# Side-chain swaps in a nanobody against a Bradyrhizobium cyclase

The target was an adenylate/guanylate cyclase domain-containing protein from Bradyrhizobium, possibly a single domain of it. The site spanned several strands and a loop near the C-terminus, and the binder was a 120-residue nanobody.

Target sequence: MTEQRVQRRLAAILAADVVGYSALMQRAEEATYAEFERLKRELIEPSLSRHEGRLIKTTGDGALAEFASPLAAMRCAVEIQDHLAEGSGPFKLRIGLNLGEVIVRVCPERLPWIA

Starting nanobody: QVQLQESGGGLVQAGGSLRLSCAASGSIFSIDGMGWYRQAPGKEREFVAGITSDGIPDYADSVKGRFTISRDNDTVYLQMNSLKPEDTAVYYCAALLVFEDGEEIIIIYWGQGTQVTVSS

Predicted structure:
């Protein structure tokens, strides 16, 4: 059997980005980067783990995660926002939730169009 | 939030034309591909046409030469010419986000669908 392994699932997708990230970077690039890395490590990743979410990818100002349960994704988003509201850190996050399909392939051999 | 707004479906006689539109908004990440799938009653959803952010189109064999896909930023258009009764289906817009980190991860967001009916 030479067929590539493909995993396909419906998931709740949590997408977050830092409000005003460009302005923060203009004021203090290295500190902003370090603070977002700290936020990811100390708040986002633990919150994802507590709610059984999986971090898919980050950018300099954003994060994308999947959950098997829409309710879990919503609870995770609320927990993150509550912690940020109580803290004095520089970041505010915009968090959105969607249903979507997640498809994982080991070796991309063609365009992403999937039957 | 990624939102897909579809328009352009309807009823048309065989040999006629329709143009579908789909606008995507609210994506934090770049949309790597946009396209159209369709599903007729009792059948599986099938790929119709897609176009990458670089403008590279792809088509199912059944629509080559009749359908043309184009993209302007995060809006995709499907020009459907020489329509046949076999093209009758619900057409779904799809937006694809592709991530590579040792493996390829594809996230697909689906529109709600628009009915295309081709009468003989």
């Amino acid at each position: 059997m030479t067929e590539q392994r493909v995993q396909r699932r419906l998931a709740a997708i949590l997408a977050a980005d830092v409000v005003g990230y460009s302005a923060l970077m203009q004021r203090a690039e290295e500190a902003t980067y370090a603070e977002f890395e700290r936020l990811k490590r100390e708040l986002i990743e633990p919150s994802l783990s507590r709610h059984e979410g999986r971090l898919i990818k980050t950018t300099g100002d954003g994060a994308l995660a999947e959950f098997a349960s829409p309710l879990a994704a919503m609870r995770c988003a609320v927990e993150i926002q509550d912690h940020l509201a109580e803290g004095s850190g520089p970041f505010k996050l915009r968090i959105g939730l969607n249903l979507g399909e997640v498809i994982v392939r080991v070796c991309p051999e063609r365009l992403p169009w999937i039957a | 939030q990624v939102q897909l707004q579809e328009s352009g479906g309807g009823l048309v006689q065989a040999g006629g034309s329709l143009r579908l539109s789909c606008a995507a908004s609210g994506s934090i990440f770049s949309i790597d591909g946009m396209g159209w799938y369709r599903q007729a009653p009792g059948k599986e959803r099938e790929f119709v046409a897609g176009i990458t952010s670089d403008g590279i189109p792809d088509y199912a064999d059944s629509v080559k030469g009749r359908f043309t896909i184009s993209r302007d930023n995060d809006t995709v258009y499907l020009q459907m010419n020489s329509l046949k009764p076999e093209d009758t289906a619900v057409y779904y817009c799809a937006a694809l986000l592709v991530f590579e980190d040792g493996e390829e991860i594809i996230i697909i967001y689906w529109g709600q669908g628009t009915q295309v009916t081709v009468s003989s």

Numbering runs sequentially along each chain and follows no antibody scheme. All structures and binding changes came from computational predictions, and none was measured.

At the start, the binder's CDR3 ran alongside the target's E101–R105 strand, joined by backbone hydrogen bonds. CDR1 lay near the target's A15 and L64, while residues from the framework, CDR2 and CDR3 surrounded the target's W113. Every swap below was made in the binder, on the running best of the time.

## Mutant 1: G50A and I108L

The complex with the G50A, I108L variant was predicted to be less tight than the running best. In CDR2, G50 had grazed the target's W113. In CDR3, I108 had rested on the target's I103 and bonded through its backbone to the target's E101. Leucine favors strands less than isoleucine does, which may have mattered, but the variant could not be placed reliably and neither swap was isolated.

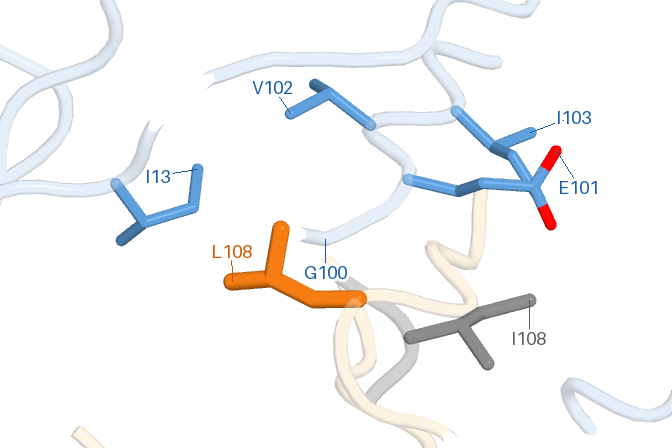
I108L near the target's E101 and I103, with the variant laid onto the earlier pose; the old side chain is gray, the new one orange and target residues blue. Only one of the repeated predictions is pictured each time, with dashes for its possible hydrogen bonds; only those that persist from model to model count as bonds in the text.

## Mutant 2: G33A

The predicted binding verdict for G33A was an improvement. Glycine at this CDR1 position had only brushed the target's W113, whereas alanine sat against it, and the binder's Y109 also gained contact with the target's G100. The added methyl group probably filled a small gap beside the indole ring. G33A was carried forward.

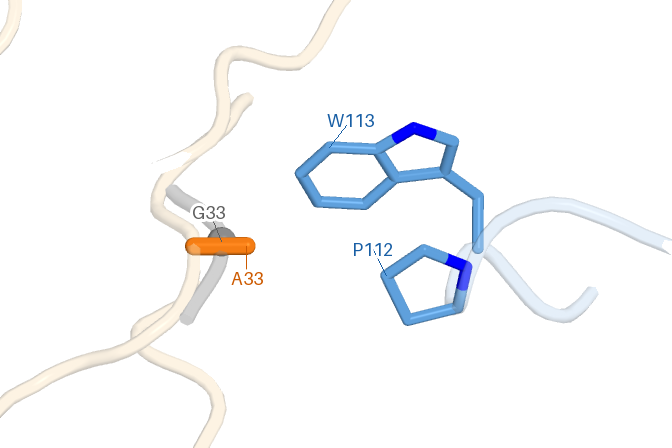
G33A beside the target's P112 and W113.

## Mutant 3: A33Y, L96Y and E104V

Together, A33Y, L96Y and E104V sharply impaired predicted binding, and no dependable pose emerged. The binder's A33 and CDR3 L96 had both touched the target's W113, so two tyrosines may have overcrowded it. Valine also removed the charge with which the binder's E104 had formed a salt bridge to the target's R105.

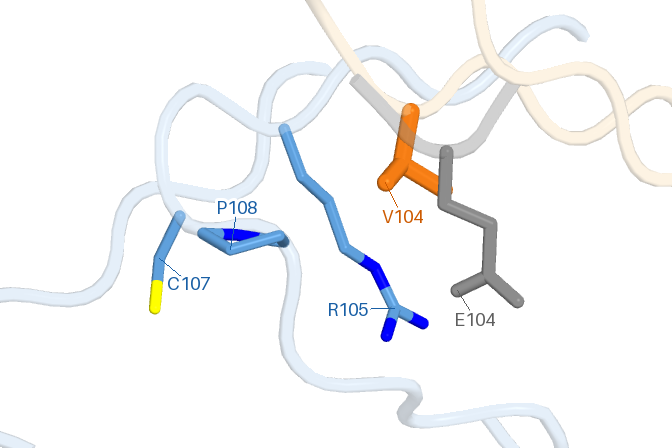
E104V with the target's R105, C107 and P108.

## Mutant 4: L96S and V98T

The L96S, V98T variant was predicted to bind far less tightly than the running best. In CDR3, L96 had covered the target's P112 and W113, and V98 had just reached that proline. Hydroxyl groups would be a poor match for those nonpolar ring faces, although the model offered no trustworthy arrangement to confirm this.

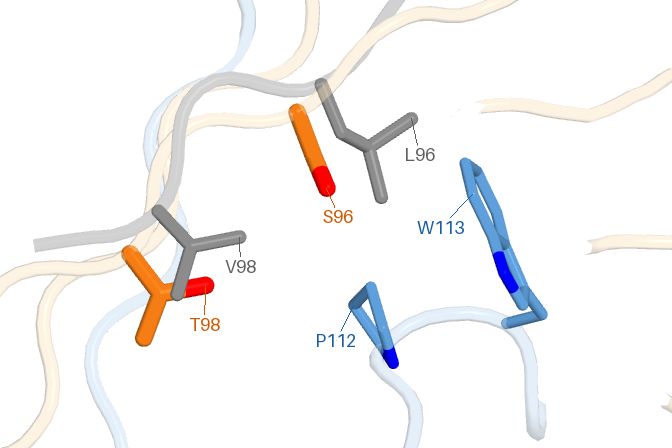
L96S and V98T next to the target's P112 and W113.

## Mutant 5: I28Y, G50L and L96I

For I28Y, G50L and L96I, the computed verdict was much worse binding, with the pose unresolved. In CDR1, I28 had lain across the target's A15, A16 and D17. The other swaps added bulk and shifted a branch point near the target's W113, possibly spoiling the fit there, but the three effects could not be separated.

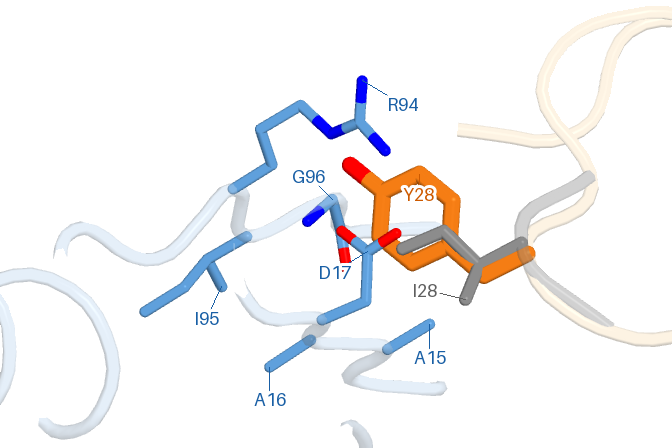
I28Y near the target's A15, A16 and D17.

## Mutant 6: E104L

E104L is worth a look because it weakened predicted binding on its own. Leucine kept the backbone hydrogen bond to the target's R105 and still touched its P108, but lost the salt bridge and side-chain contact with the arginine. The binder's Y37 and I105 also lost packing against the target's I114 and I56, respectively. A greasy side chain apparently could not replace the charge pair.

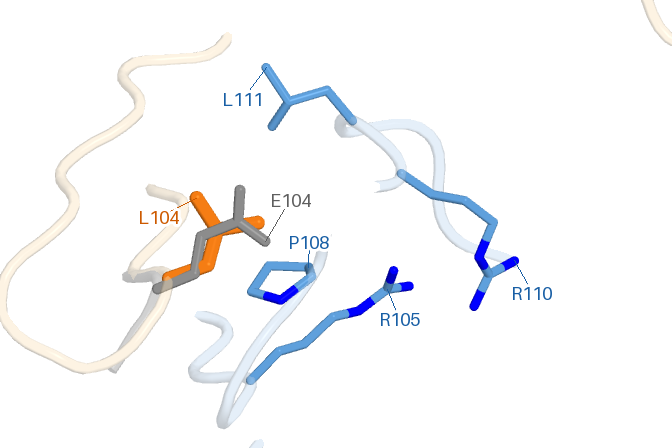
E104L facing the target's R105 and P108.

## Mutant 7: M34I and I105Y

With M34I and I105Y, the modelled complex was tighter than the running best. CDR1 position 34 only skimmed the target's W113 before and after. In CDR3, tyrosine kept isoleucine's contact with the target's I56, spread onto its V102 and V104, and hydrogen-bonded to its E66. Elsewhere, the binder's F29 reached the target's K57, while the binder's I106 left the target's P112. The tyrosine's wider reach was a plausible cause, though not an isolated one. Both swaps were kept.

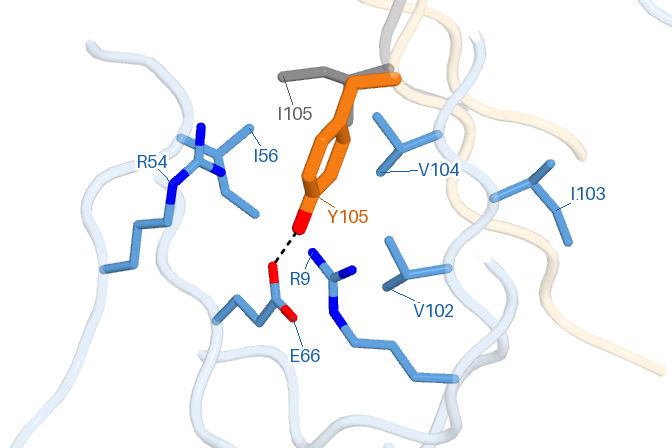
I105Y among the target's I56, E66, V102 and V104.

## Mutant 8: I51P and I108F

The verdict on I51P with I108F was a steep fall in predicted binding, without a credible pose. CDR2 I51 had hardly met the target's W113, but proline removes a backbone NH and could have distorted the nanobody's own strand. Phenylalanine may also have been too large where the binder's I108 had fitted against the target's I103.

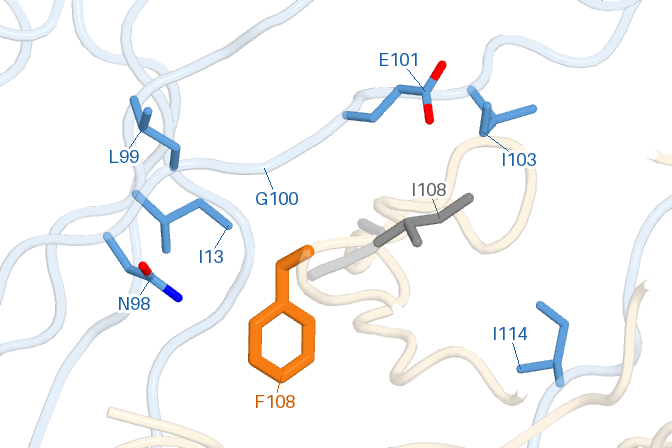
I108F near the target's I13, E101, I103 and I114.

## Mutant 9: F29L, G35S and E103D

Combining F29L, G35S and E103D greatly impaired computed binding. In CDR1, F29 had spanned the target's K57, T59, A63 and L64, and leucine retained only L64. The binder's S35 and T52 gained contact with the target's W113, and CDR3 position 103 still touched the target's V104. Losing the broad aromatic ring seemed the likeliest cause.

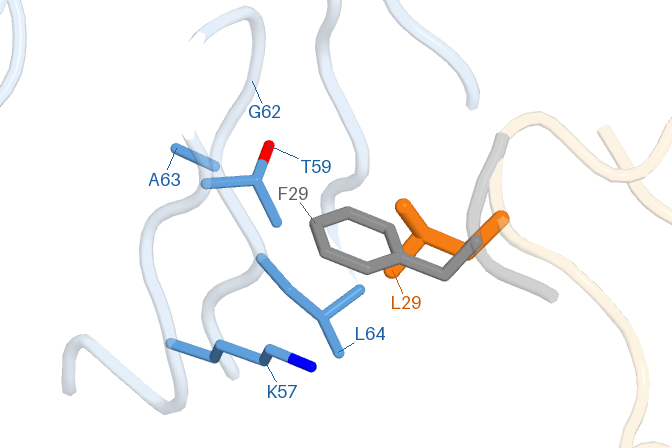
F29L beside the target's K57, T59, A63 and L64.

## Mutant 10: D58F

The D58F complex was predicted to be much weaker than the running best. Like aspartate, phenylalanine at this CDR2 position touched the target's L111 and W113. However, the binder's framework Y37 lost both its packing and its hydrogen bond with the target's I114, and the binder's L96 came off the target's P112. The larger ring may have pushed this target loop out of place.

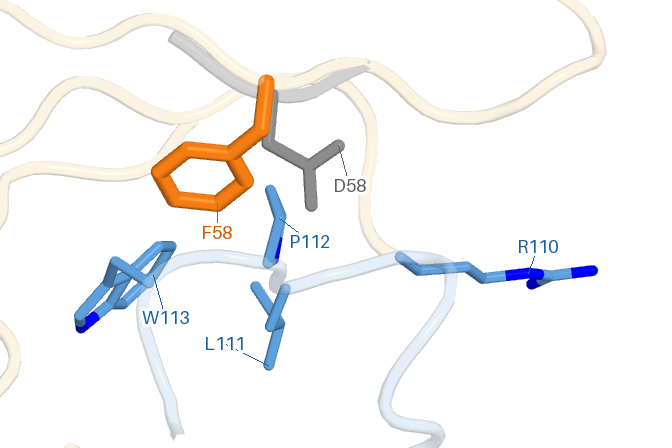
D58F by the target's L111 and W113, with the old binder laid onto the new pose.

## Mutant 11: P57T and Y105I

For P57T with Y105I, predicted binding held about steady. CDR2 position 57 made no lasting target contact with either residue. Restoring isoleucine gave up the target's V102, V104 and E66 but kept its I56, and the binder's I106 regained the target's P112. The tyrosine's extra contacts therefore looked dispensable, unless P57T had compensated. The running best stayed unchanged.

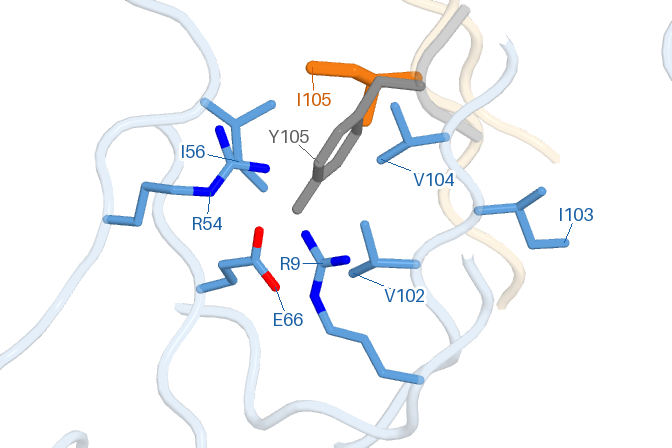
Y105I with the target's I56, E66, V102 and V104.

## Mutant 12: I28Y, L97Q and Y105I

I28Y, L97Q and Y105I merit a look because together they improved predicted binding. The binder's Y28 left the target's A15 and A16, kept D17, reached D61 and G62, and hydrogen-bonded to T59 and D61. The binder's F29 picked up the target's A15, while its Y109 lost the target's G100. In CDR3, Q97 made a new, faint contact with the target's L64, and position 105 again touched only the target's I56.

A hydroxyl-bearing ring suited this polar loop and plausibly drove the gain, although it was never tested alone. Its presence here suggested that mutant 5 had suffered from its other swaps. All three changes were carried forward.

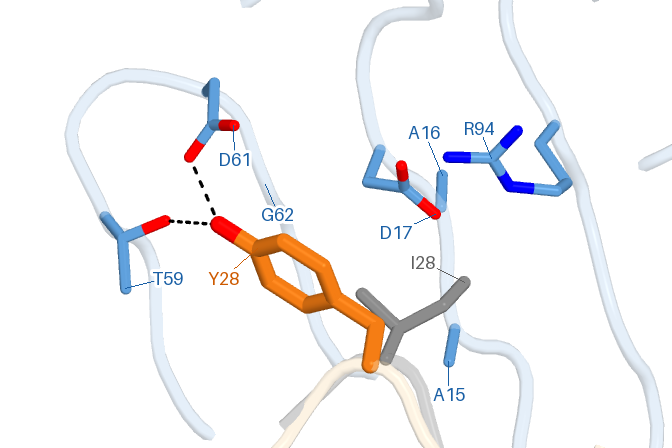
I28Y near the target's D17, T59, D61 and G62.

## Mutant 13: I56G and L96K

The I56G, L96K variant was expected to bind far less tightly than the running best. CDR2 position 56 lost its marginal touch on the target's L111. K96 still met the target's W113 but traded packing against P112 for a hydrogen bond to its backbone. The binder's D58 and I107 lost the target's L111 and L64, respectively, and a new salt bridge from the binder's E103 to the target's R54 did not make up the loss. Placing a charge in a nonpolar cluster may have been costly.

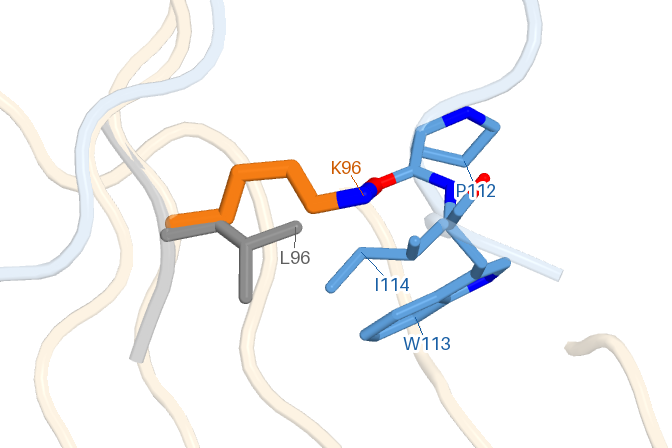
L96K against the target's P112, W113 and I114.

## Mutant 14: T52I, E104Q and Y109K

The computed verdict for T52I, E104Q and Y109K was far worse binding, and placement was uncertain. CDR2 T52 had only grazed the target's L111 and P112. Neutral glutamine could not form the salt bridge to the target's R105, and lysine replaced a CDR3 ring that had rested on the target's I13 and N98. Either loss could have contributed.

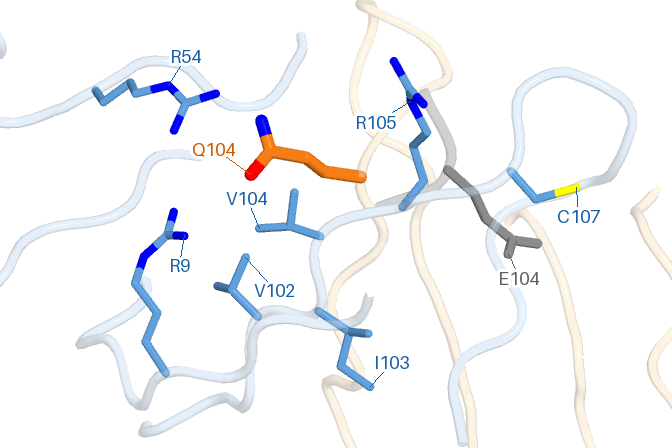
E104Q near the target's V104 and R105.

## Mutant 15: F99M

F99M alone severely impaired predicted binding. Methionine kept this CDR3 position's contacts with the target's K57 and L64 and added its I56, while the binder's F29 and V98 gained the target's G62 and P112, respectively. Yet the binder's Y28 lost its hydrogen bonds to the target's T59 and D61. The rigid phenyl ring may have helped position CDR1 in a way that a flexible chain could not.

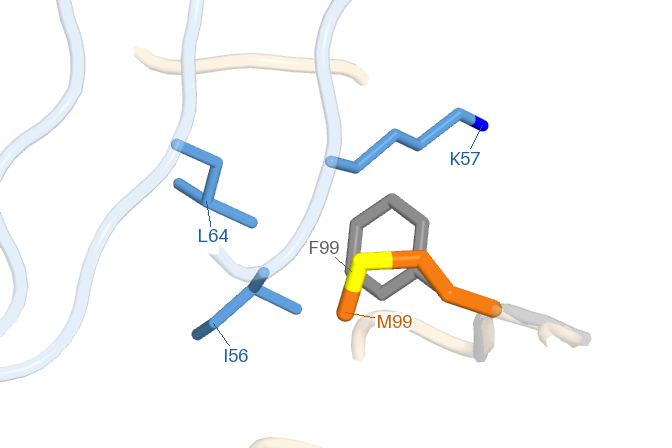
F99M beside the target's I56, K57 and L64.

## Mutant 16: F29Y, T52I and E100D

With F29Y, T52I and E100D, the predicted complex was far weaker than the running best. The binder's Y29 hydrogen-bonded to the backbone of the target's A16 and A63 but left its K57 and T59. The binder's Y28 moved toward the target's R94 and again lost its bonds to T59 and D61. Binder positions 52 and 100 shed only faint contacts, so a hydroxyl-driven rearrangement of CDR1 was the more plausible explanation.

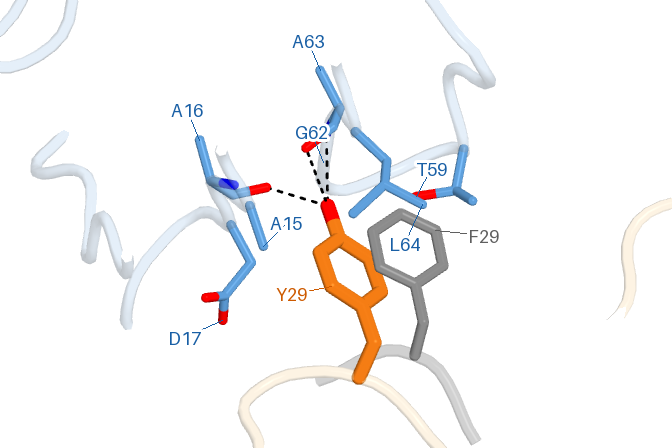
F29Y among the target's A15, A16, T59, A63 and L64.

## What this target wants from a binder

The overall best was mutant 12, which differed from the start by I28Y, G33A, M34I and L97Q. It was predicted to bind far better than the starting nanobody, with moderate confidence in the interface.

Final sequence: QVQLQESGGGLVQAGGSLRLSCAASGSYFSIDAIGWYRQAPGKEREFVAGITSDGIPDYADSVKGRFTISRDNDTVYLQMNSLKPEDTAVYYCAALQVFEDGEEIIIIYWGQGTQVTVSS

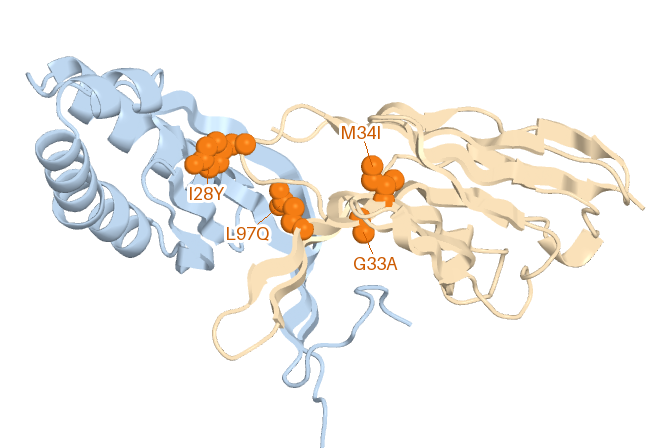
The final complex, with the target pale blue, the binder pale orange and side chains differing from the start as orange spheres.

The predictions favored a CDR3 that paired with the target's strand through the backbones of binder residues 104, 106 and 108. Glutamate was preferred at 104, opposite the target's R105. Binder position 105 accepted isoleucine or tyrosine, while I107, I108 and Y109 covered the nonpolar surface around the target's I13, L64 and I103.

Around the target's W113, the predictions favored a close fit from the binder's A33, F47, D58 and L96, with Y37 holding the target's I114. A methyl group at 33 helped, whereas a ring at 58 hurt. Every variant that replaced G50, L96 or I108 fared worse, though always alongside other swaps.

Near the target's L64, the favored arrangement was phenylalanine at binder positions 29 and 99, with tyrosine at 28 bonding to the target's T59 and D61. The predictions argued against removing the charge at 104, crowding the tryptophan, or accepting new contacts that disrupted the hydrogen bonds of Y28 or Y37.